Substitutions in a nanobody against a nuclear transport factor 2 family protein

The target was a nuclear transport factor 2 family protein from a Betaproteobacteria bacterium. Its site combined hydrophobic side chains from helices and strands with polar and charged groups, several of them in loops.

Target sequence: MPHSLADKQAINDLVSRYNMAMDHAQANDWADTFTGDGELNIDGKTIAKGRAALVAMVENAAKGTYRGRHWVCNALIDGEGDTARLRMYVLSFNIVEGITPRVMGEYDDKLVRVNSEWKFKQRNITFVAGKSGIVR

Starting nanobody: EVQLVESGGGLVQPGGSLRLSCTTSTSIAYIERAGWYRQAPGKQRELVASIFDSGRADYADSMKGRFTISRDNARNTVFLEMNNLTTEDTAVYYCNADVDPYSLLPLNYWGQGTQVTVSS

Here is the predicted structure of the unmutated complex.
Amino acid sequence: MPHSLADKQAINDLVSRYNMAMDHAQANDWADTFTGDGELNIDGKTIAKGRAALVAMVENAAKGTYRGRHWVCNALIDGEGDTARLRMYVLSFNIVEGITPRVMGEYDDKLVRVNSEWKFKQRNITFVAGKSGIVR
Amino acid sequence: EVQLVESGGGLVQPGGSLRLSCTTSTSIAYIERAGWYRQAPGKQRELVASIFDSGRADYADSMKGRFTISRDNARNTVFLEMNNLTTEDTAVYYCNADVDPYSLLPLNYWGQGTQVTVSS
Repeated sequence: MPHSLADKQAINDLVSRYNMAMDHAQANDWADTFTGDGELNIDGKTIAKGRAALVAMVENAAKGTYRGRHWVCNALIDGEGDTARLRMYVLSFNIVEGITPRVMGEYDDKLVRVNSEWKFKQRNITFVAGKSGIVR
Repeated sequence: EVQLVESGGGLVQPGGSLRLSCTTSTSIAYIERAGWYRQAPGKQRELVASIFDSGRADYADSMKGRFTISRDNARNTVFLEMNNLTTEDTAVYYCNADVDPYSLLPLNYWGQGTQVTVSS
């Protein structure tokens, strides 16, 4: 079954909940955007897998003094039924001393619909540009 | 895994000077904010100085004028220059930093500490 307009809207809401929870150090709300065995991967390397690891990562970030915002755009949703592929751009900002762009990344995500809710099965991040000078 | 590596501690006489260094274990891990903390025997860990990516520095009131925090962004290294040391400066000095290597969000790390001993 092709994705409905409601499915596409729910996927965009999922993305907003992910970023709002991360940026406000809401570790449990953030981990809830993933499946129980969900993975966060960067350049093919698994950084966190499963709820405990996901929660711990945001709880660790909250111990610092960094304040940030993740802005995303260019949502491209592919697939059908209870699975989807989502591609997006992300810009991360440091807001401790005004508004400072830090890095550009790209998401290539696997989403699943479980119990009428869309969740991240995998979020795959490619670091494209930023303070380190890495460009893709 | 990102790790913070501290160096520059040691034994020094009162009135002496030391320079502490803190860098990441990998050259691509960017330090967005770093701070130096210290813990003397029997005391709580306390902030000494912090520095942001911009170069803005904040100091604990008791450290102003004697200690200088600085950073070398090209080497991803943060320094603490300590002058006119007294025996009350004897402590383990720890680096703490927020590092964002992966376009996700900064994670907070502690170094293992470096001992500074000021002995008459």

All structures and binding outcomes described here were computed, not measured. Numbering is sequential along each chain, and substitutions always refer to the nanobody. Each variant was made from the baseline, the best design up to that point.

The first variant combined L104H, L105W and L107I in CDR3, where the leucines had touched target L40 and M57, M22 and A61, and A61, respectively. It underperformed in silico and was discarded. Binder W105 reached additional residues, including target W30, while H104 lay against target I42, I125 and F127, possibly too hydrophobic a setting for histidine.

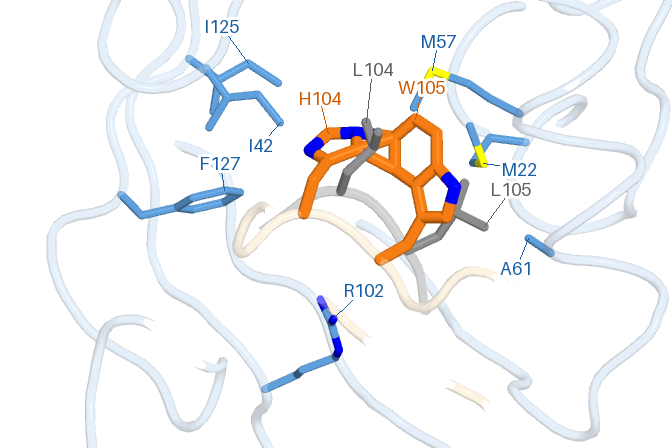
L104H and L105W near target M22, I42, M57 and F127, with old side chains gray, new ones orange and target residues blue. Only one of the repeated predictions is pictured each time, with dashes for its possible hydrogen bonds; the discussion ignores those that don't recur across predictions.

Next came F52Y, S103T and L107Q, whose original residues had contacted target V96 and E97, F127, and A61, respectively. Predicted affinity rose, and all three entered the baseline. Binder Y52 kept its partners, T103 met target I42 and M57, and Q107 hydrogen-bonded to target N60 and the M57 backbone. These bonds, unavailable to a leucine side chain, may have contributed, although no substitution was isolated.

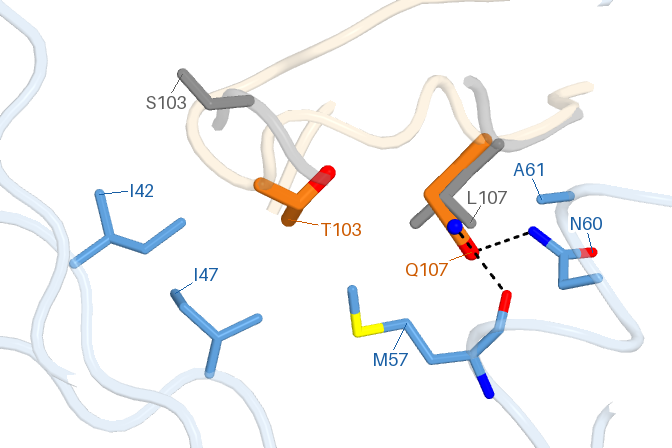
S103T and L107Q near target I42, M57 and N60, with the old binder overlaid on the new pose.

N108H replaced an asparagine that rested against target K63 and G64 and bonded through its backbone to target N60. The score was essentially unchanged, so the asparagine stayed. Histidine made the same contacts, as might be expected where the hydrogen bond comes from the main chain.

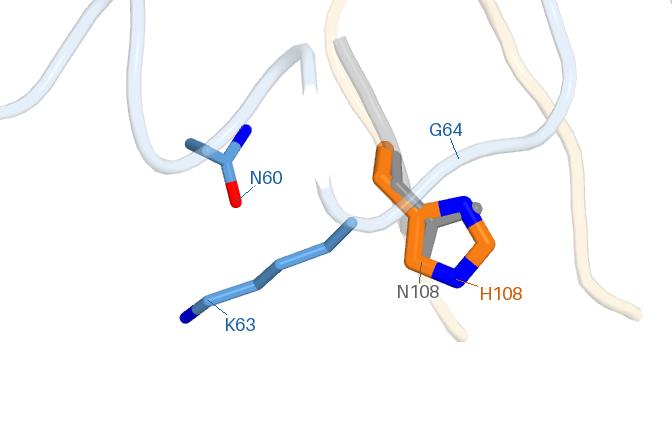
N108H beside target N60, K63 and G64.

D98Y was paired with L105F. The aspartate had hydrogen-bonded to the backbone of target T65 and Y66, while the leucine lay among target M22, M57, V58 and A61. This variant was far inferior by the score and was dropped. It yielded no reliable structure, so contacts could not explain the loss.

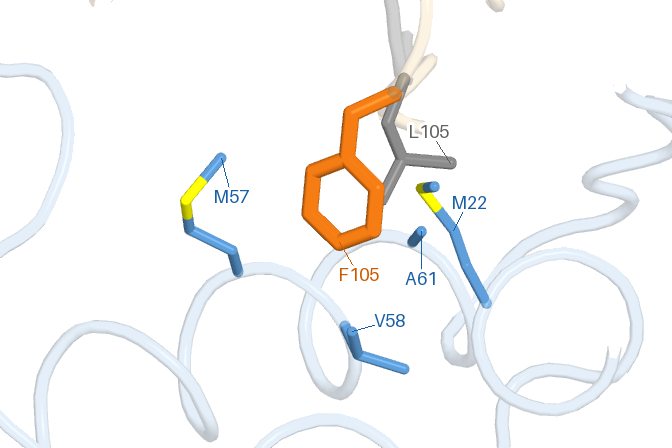
L105F with target M22, M57, V58 and A61.

In CDR2, D53I replaced the salt-bridge partner of target K131. Predicted affinity held about level, and the baseline stood. Isoleucine only grazed target N94, E97 and K131, suggesting that the bridge had contributed little.

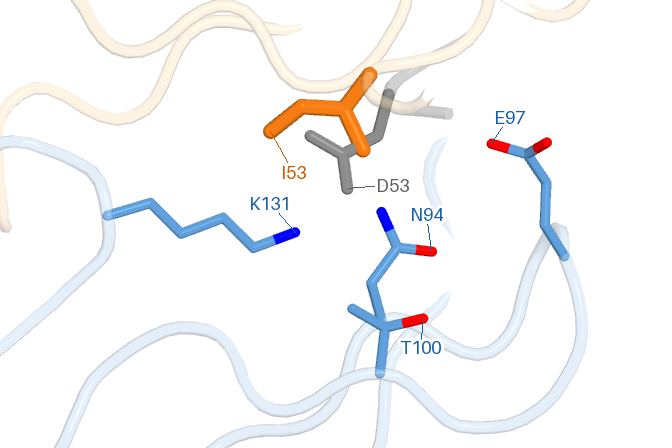
D53I near target N94, E97 and K131.

R33Y and T103N replaced a CDR1 arginine hydrogen-bonded to target T65 and a threonine touching target I42 and M57. The modelled interface improved, and both were retained. Binder Y33 leaned on target T65 without the bond, and N103 met target V103 and F127. Neighboring contacts shifted too, with binder Y102 reaching target I47, so the gain may have involved CDR3 repacking.

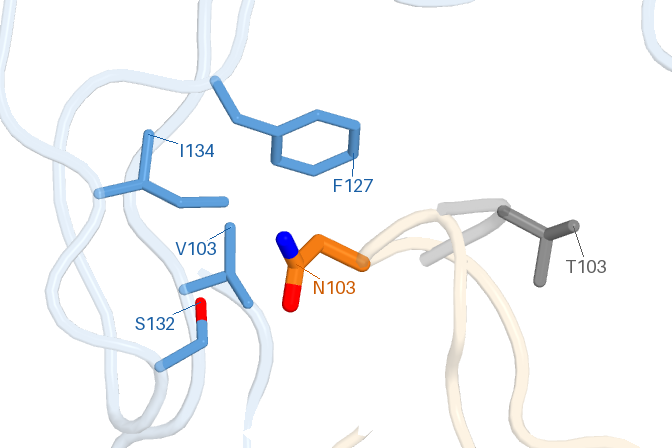
T103N near target V103 and F127, with the old binder overlaid on the new pose.

N103F and N108D changed two asparagines, the first against target V103 and F127, the second beside target N60, K63 and G64. Predicted affinity fell sharply, and neither was kept. Binder F103 extended to target S132 and I134, and D108 preserved the backbone bond. The contacts offered no clear reason for the decline.

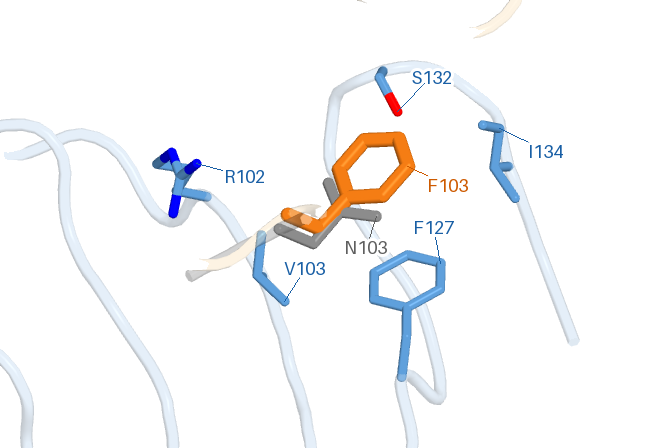
N103F among target V103, F127, S132 and I134.

L104F enlarged a leucine that had touched target L40 and I42 and made a backbone hydrogen bond to target H70. The variant outperformed the baseline in silico and replaced it. The ring kept both packing partners and added target M22, M57 and I125, probably filling this hydrophobic pocket more completely. Binder D100 also gained packing against target R102.

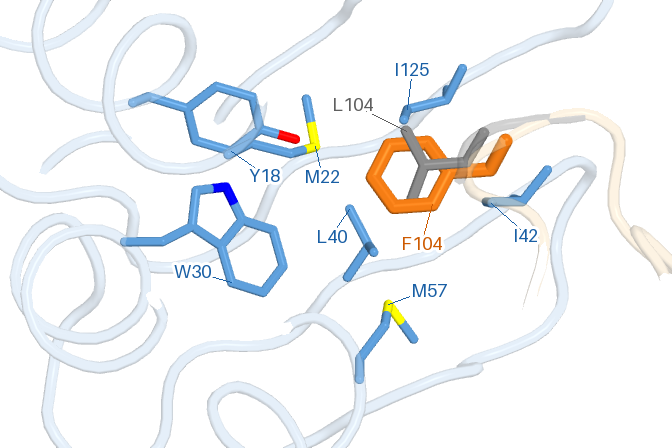
L104F among target M22, L40, I42, M57 and I125.

D53S, S54Y and N108T followed. Binder D53 by now only brushed target E97, S54 hydrogen-bonded to it, and N108 adjoined target N60, K63 and G64. The combination was predicted to impair binding and was set aside. Threonine retained the contacts at 108, but binder Y54 lost the bond to target E97, a plausible cost of replacing a compact donor with a long one.

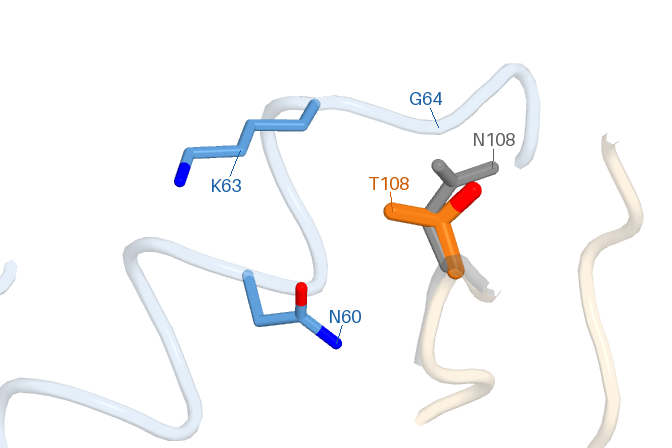
N108T beside target N60, K63 and G64.

Another variant carried Y30R, Y33N and Q107F. The tyrosines had touched target I134 and T65, respectively, and the glutamine had bonded to target M57 and N60. The modelled interface deteriorated, leaving the baseline in place. Although binder N33 bonded to target T65, R30 brought positive charge close to target K131, and F107 lost both hydrogen bonds. Either effect could have hurt.

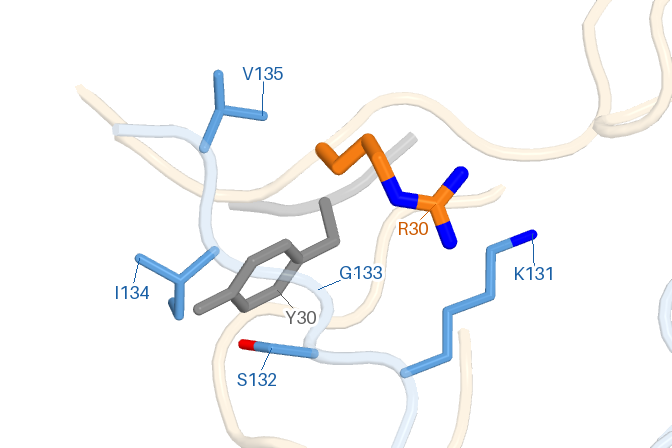
Y30R along target residues K131 to V135.

Y52W, Y102L and P106Y altered residues lying against target V96 and E97; I42, K45 and I47; and Y66 and R102, respectively. The variant underperformed badly in silico and was rejected. Most of those contacts survived, but binder L102 no longer reached target K45. Binder Y106 added a hydrogen bond to target R102, though losing proline's rigidity may have unsettled CDR3.

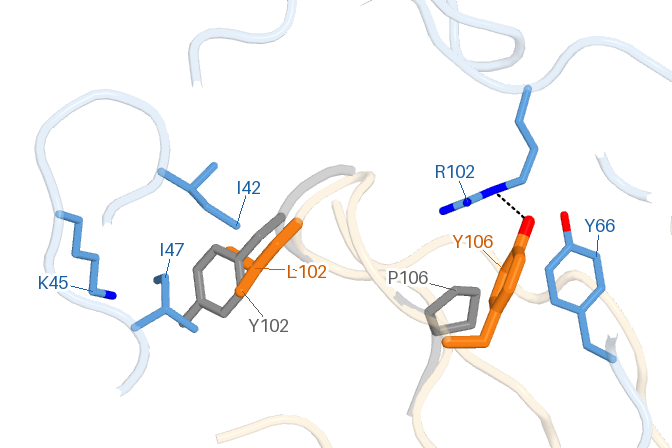
Y102L and P106Y with target I42, K45, I47, Y66 and R102.

Y33N and Q107F were then combined with L105R. The tyrosine had touched target T65, the glutamine target M57 and N60, and the leucine target M22, M57, V58, A61 and Y66. A large fall in predicted affinity ruled the set out. Binder R105 lost target M57 and V58, and F107 again lacked hydrogen bonds. The drop exceeded that seen with Y30R as the third substitution, suggesting that charge was costly in this hydrophobic patch.

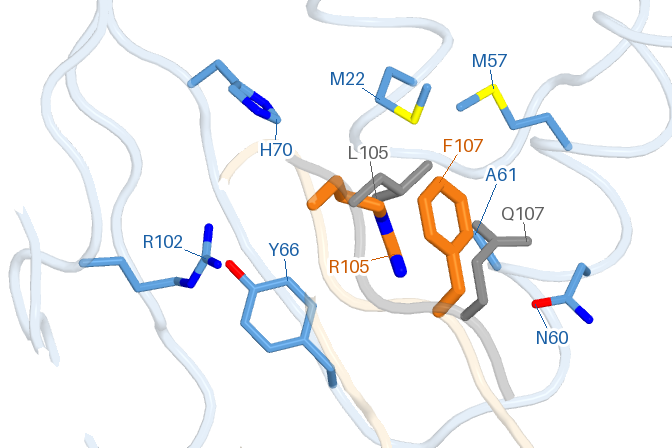
L105R and Q107F near target M22, M57, N60, A61 and Y66.

Y33R alone restored the starting residue where tyrosine lay against target T65. The reversion was inferior by the score, so tyrosine remained. Arginine regained its hydrogen bond, but packing was lost between binder D100 and target R102, and between binder Y102 and target I42. Tyrosine's advantage may therefore have been indirect, in how CDR3 was seated.

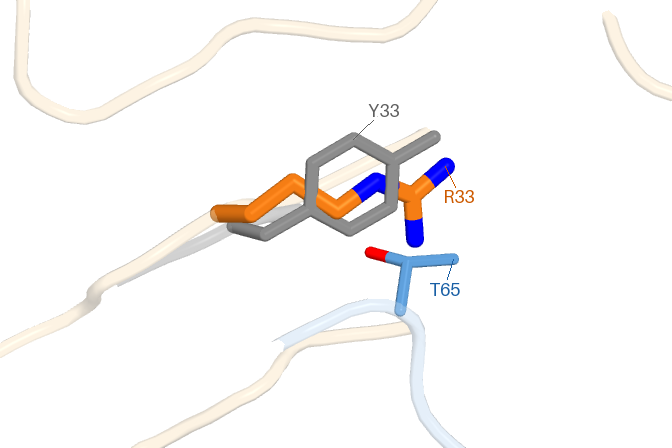
Y33R beside target T65.

Y30N, D98K and N103F replaced residues contacting target I134, the G64 to Y66 loop, and F127, respectively. The modelled interface deteriorated severely, and none was adopted. Binder N30 scarcely reached the target, F103 added target V103, and K98 bonded to the backbone of target A61 and K63 instead of T65 and Y66. Lysine's side chain cannot accept hydrogen bonds as aspartate's does, which may explain part of the loss.

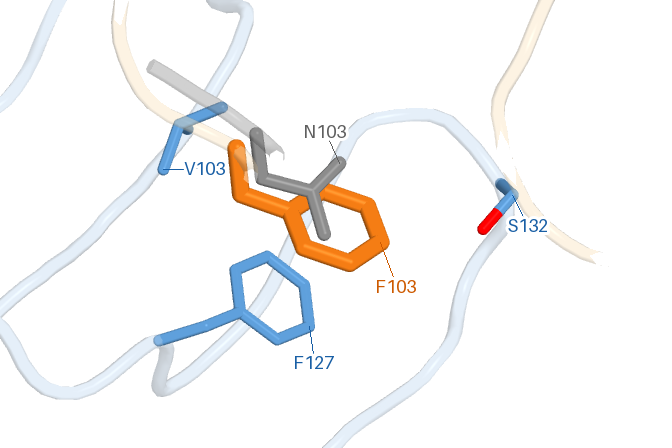
N103F with target V103, F127 and S132.

Y52H, D53S and P106Y changed the tyrosine on target V96 and E97, the aspartate near target E97, and the proline against target Y66 and R102. Together they were predicted to impair binding greatly and were discarded. Binder H52 lost target V96, and although Y106 kept its partners, binder E32 lost its salt bridge to target R102. The bulkier residue at 106 may have disturbed that arginine's surroundings.

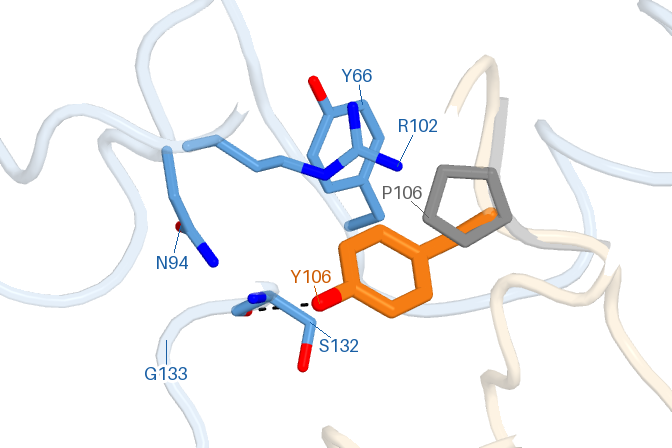
P106Y near target Y66, N94 and R102.

Q107W replaced the glutamine bonded to target N60 and the M57 backbone. Predicted affinity fell, and glutamine was kept. Tryptophan preserved the backbone bond and touched target A61, but lost the bond to N60, while binder L105 lost target M22 and V58. The smaller amide apparently suited this helix better.

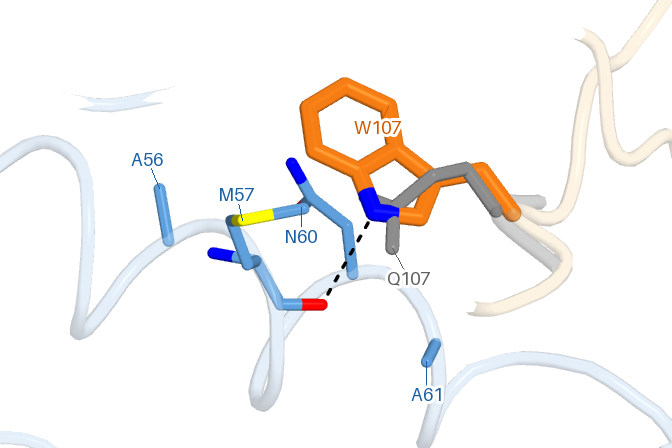
Q107W against target M57, N60 and A61.

The best design carried R33Y, F52Y, S103N, L104F and L107Q, and was far superior to the starting nanobody by the score.

Final nanobody: EVQLVESGGGLVQPGGSLRLSCTTSTSIAYIEYAGWYRQAPGKQRELVASIYDSGRADYADSMKGRFTISRDNARNTVFLEMNNLTTEDTAVYYCNADVDPYNFLPQNYWGQGTQVTVSS

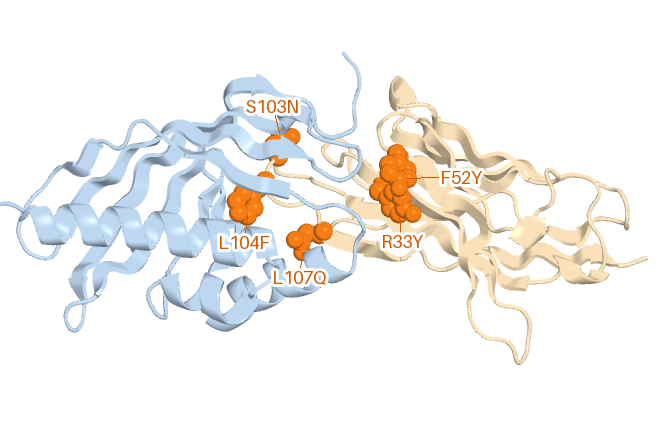
The final complex, with the target pale blue, the binder pale orange and side chains differing from the start as orange spheres.

For this target, the predictions favored an interface carried mainly by CDR3, with a hydrophobic center and polar edges. At the center, they favored phenylalanine at binder 104 among target M22, L40, I42, M57 and I125, with leucine beside it at 105. At the edges, they favored aspartate at 98 to bond the target's loop backbone, glutamine at 107 to bond target M57 and N60, and tyrosine over arginine at 33. The best model also retained binder Y102 and P106 for packing, S54 bonded to target E97, and acidic E32 and D100 paired with target R102. Binder positions 53 and 108 each tolerated a substitution without gain.

The predictions disfavored tryptophan at binder 107. On the less direct evidence of combined substitutions, they also argued against histidine at 104, charge or large rings at 105, phenylalanine at 103 or 107, positive charge near target K131, and replacement of binder D98 or P106.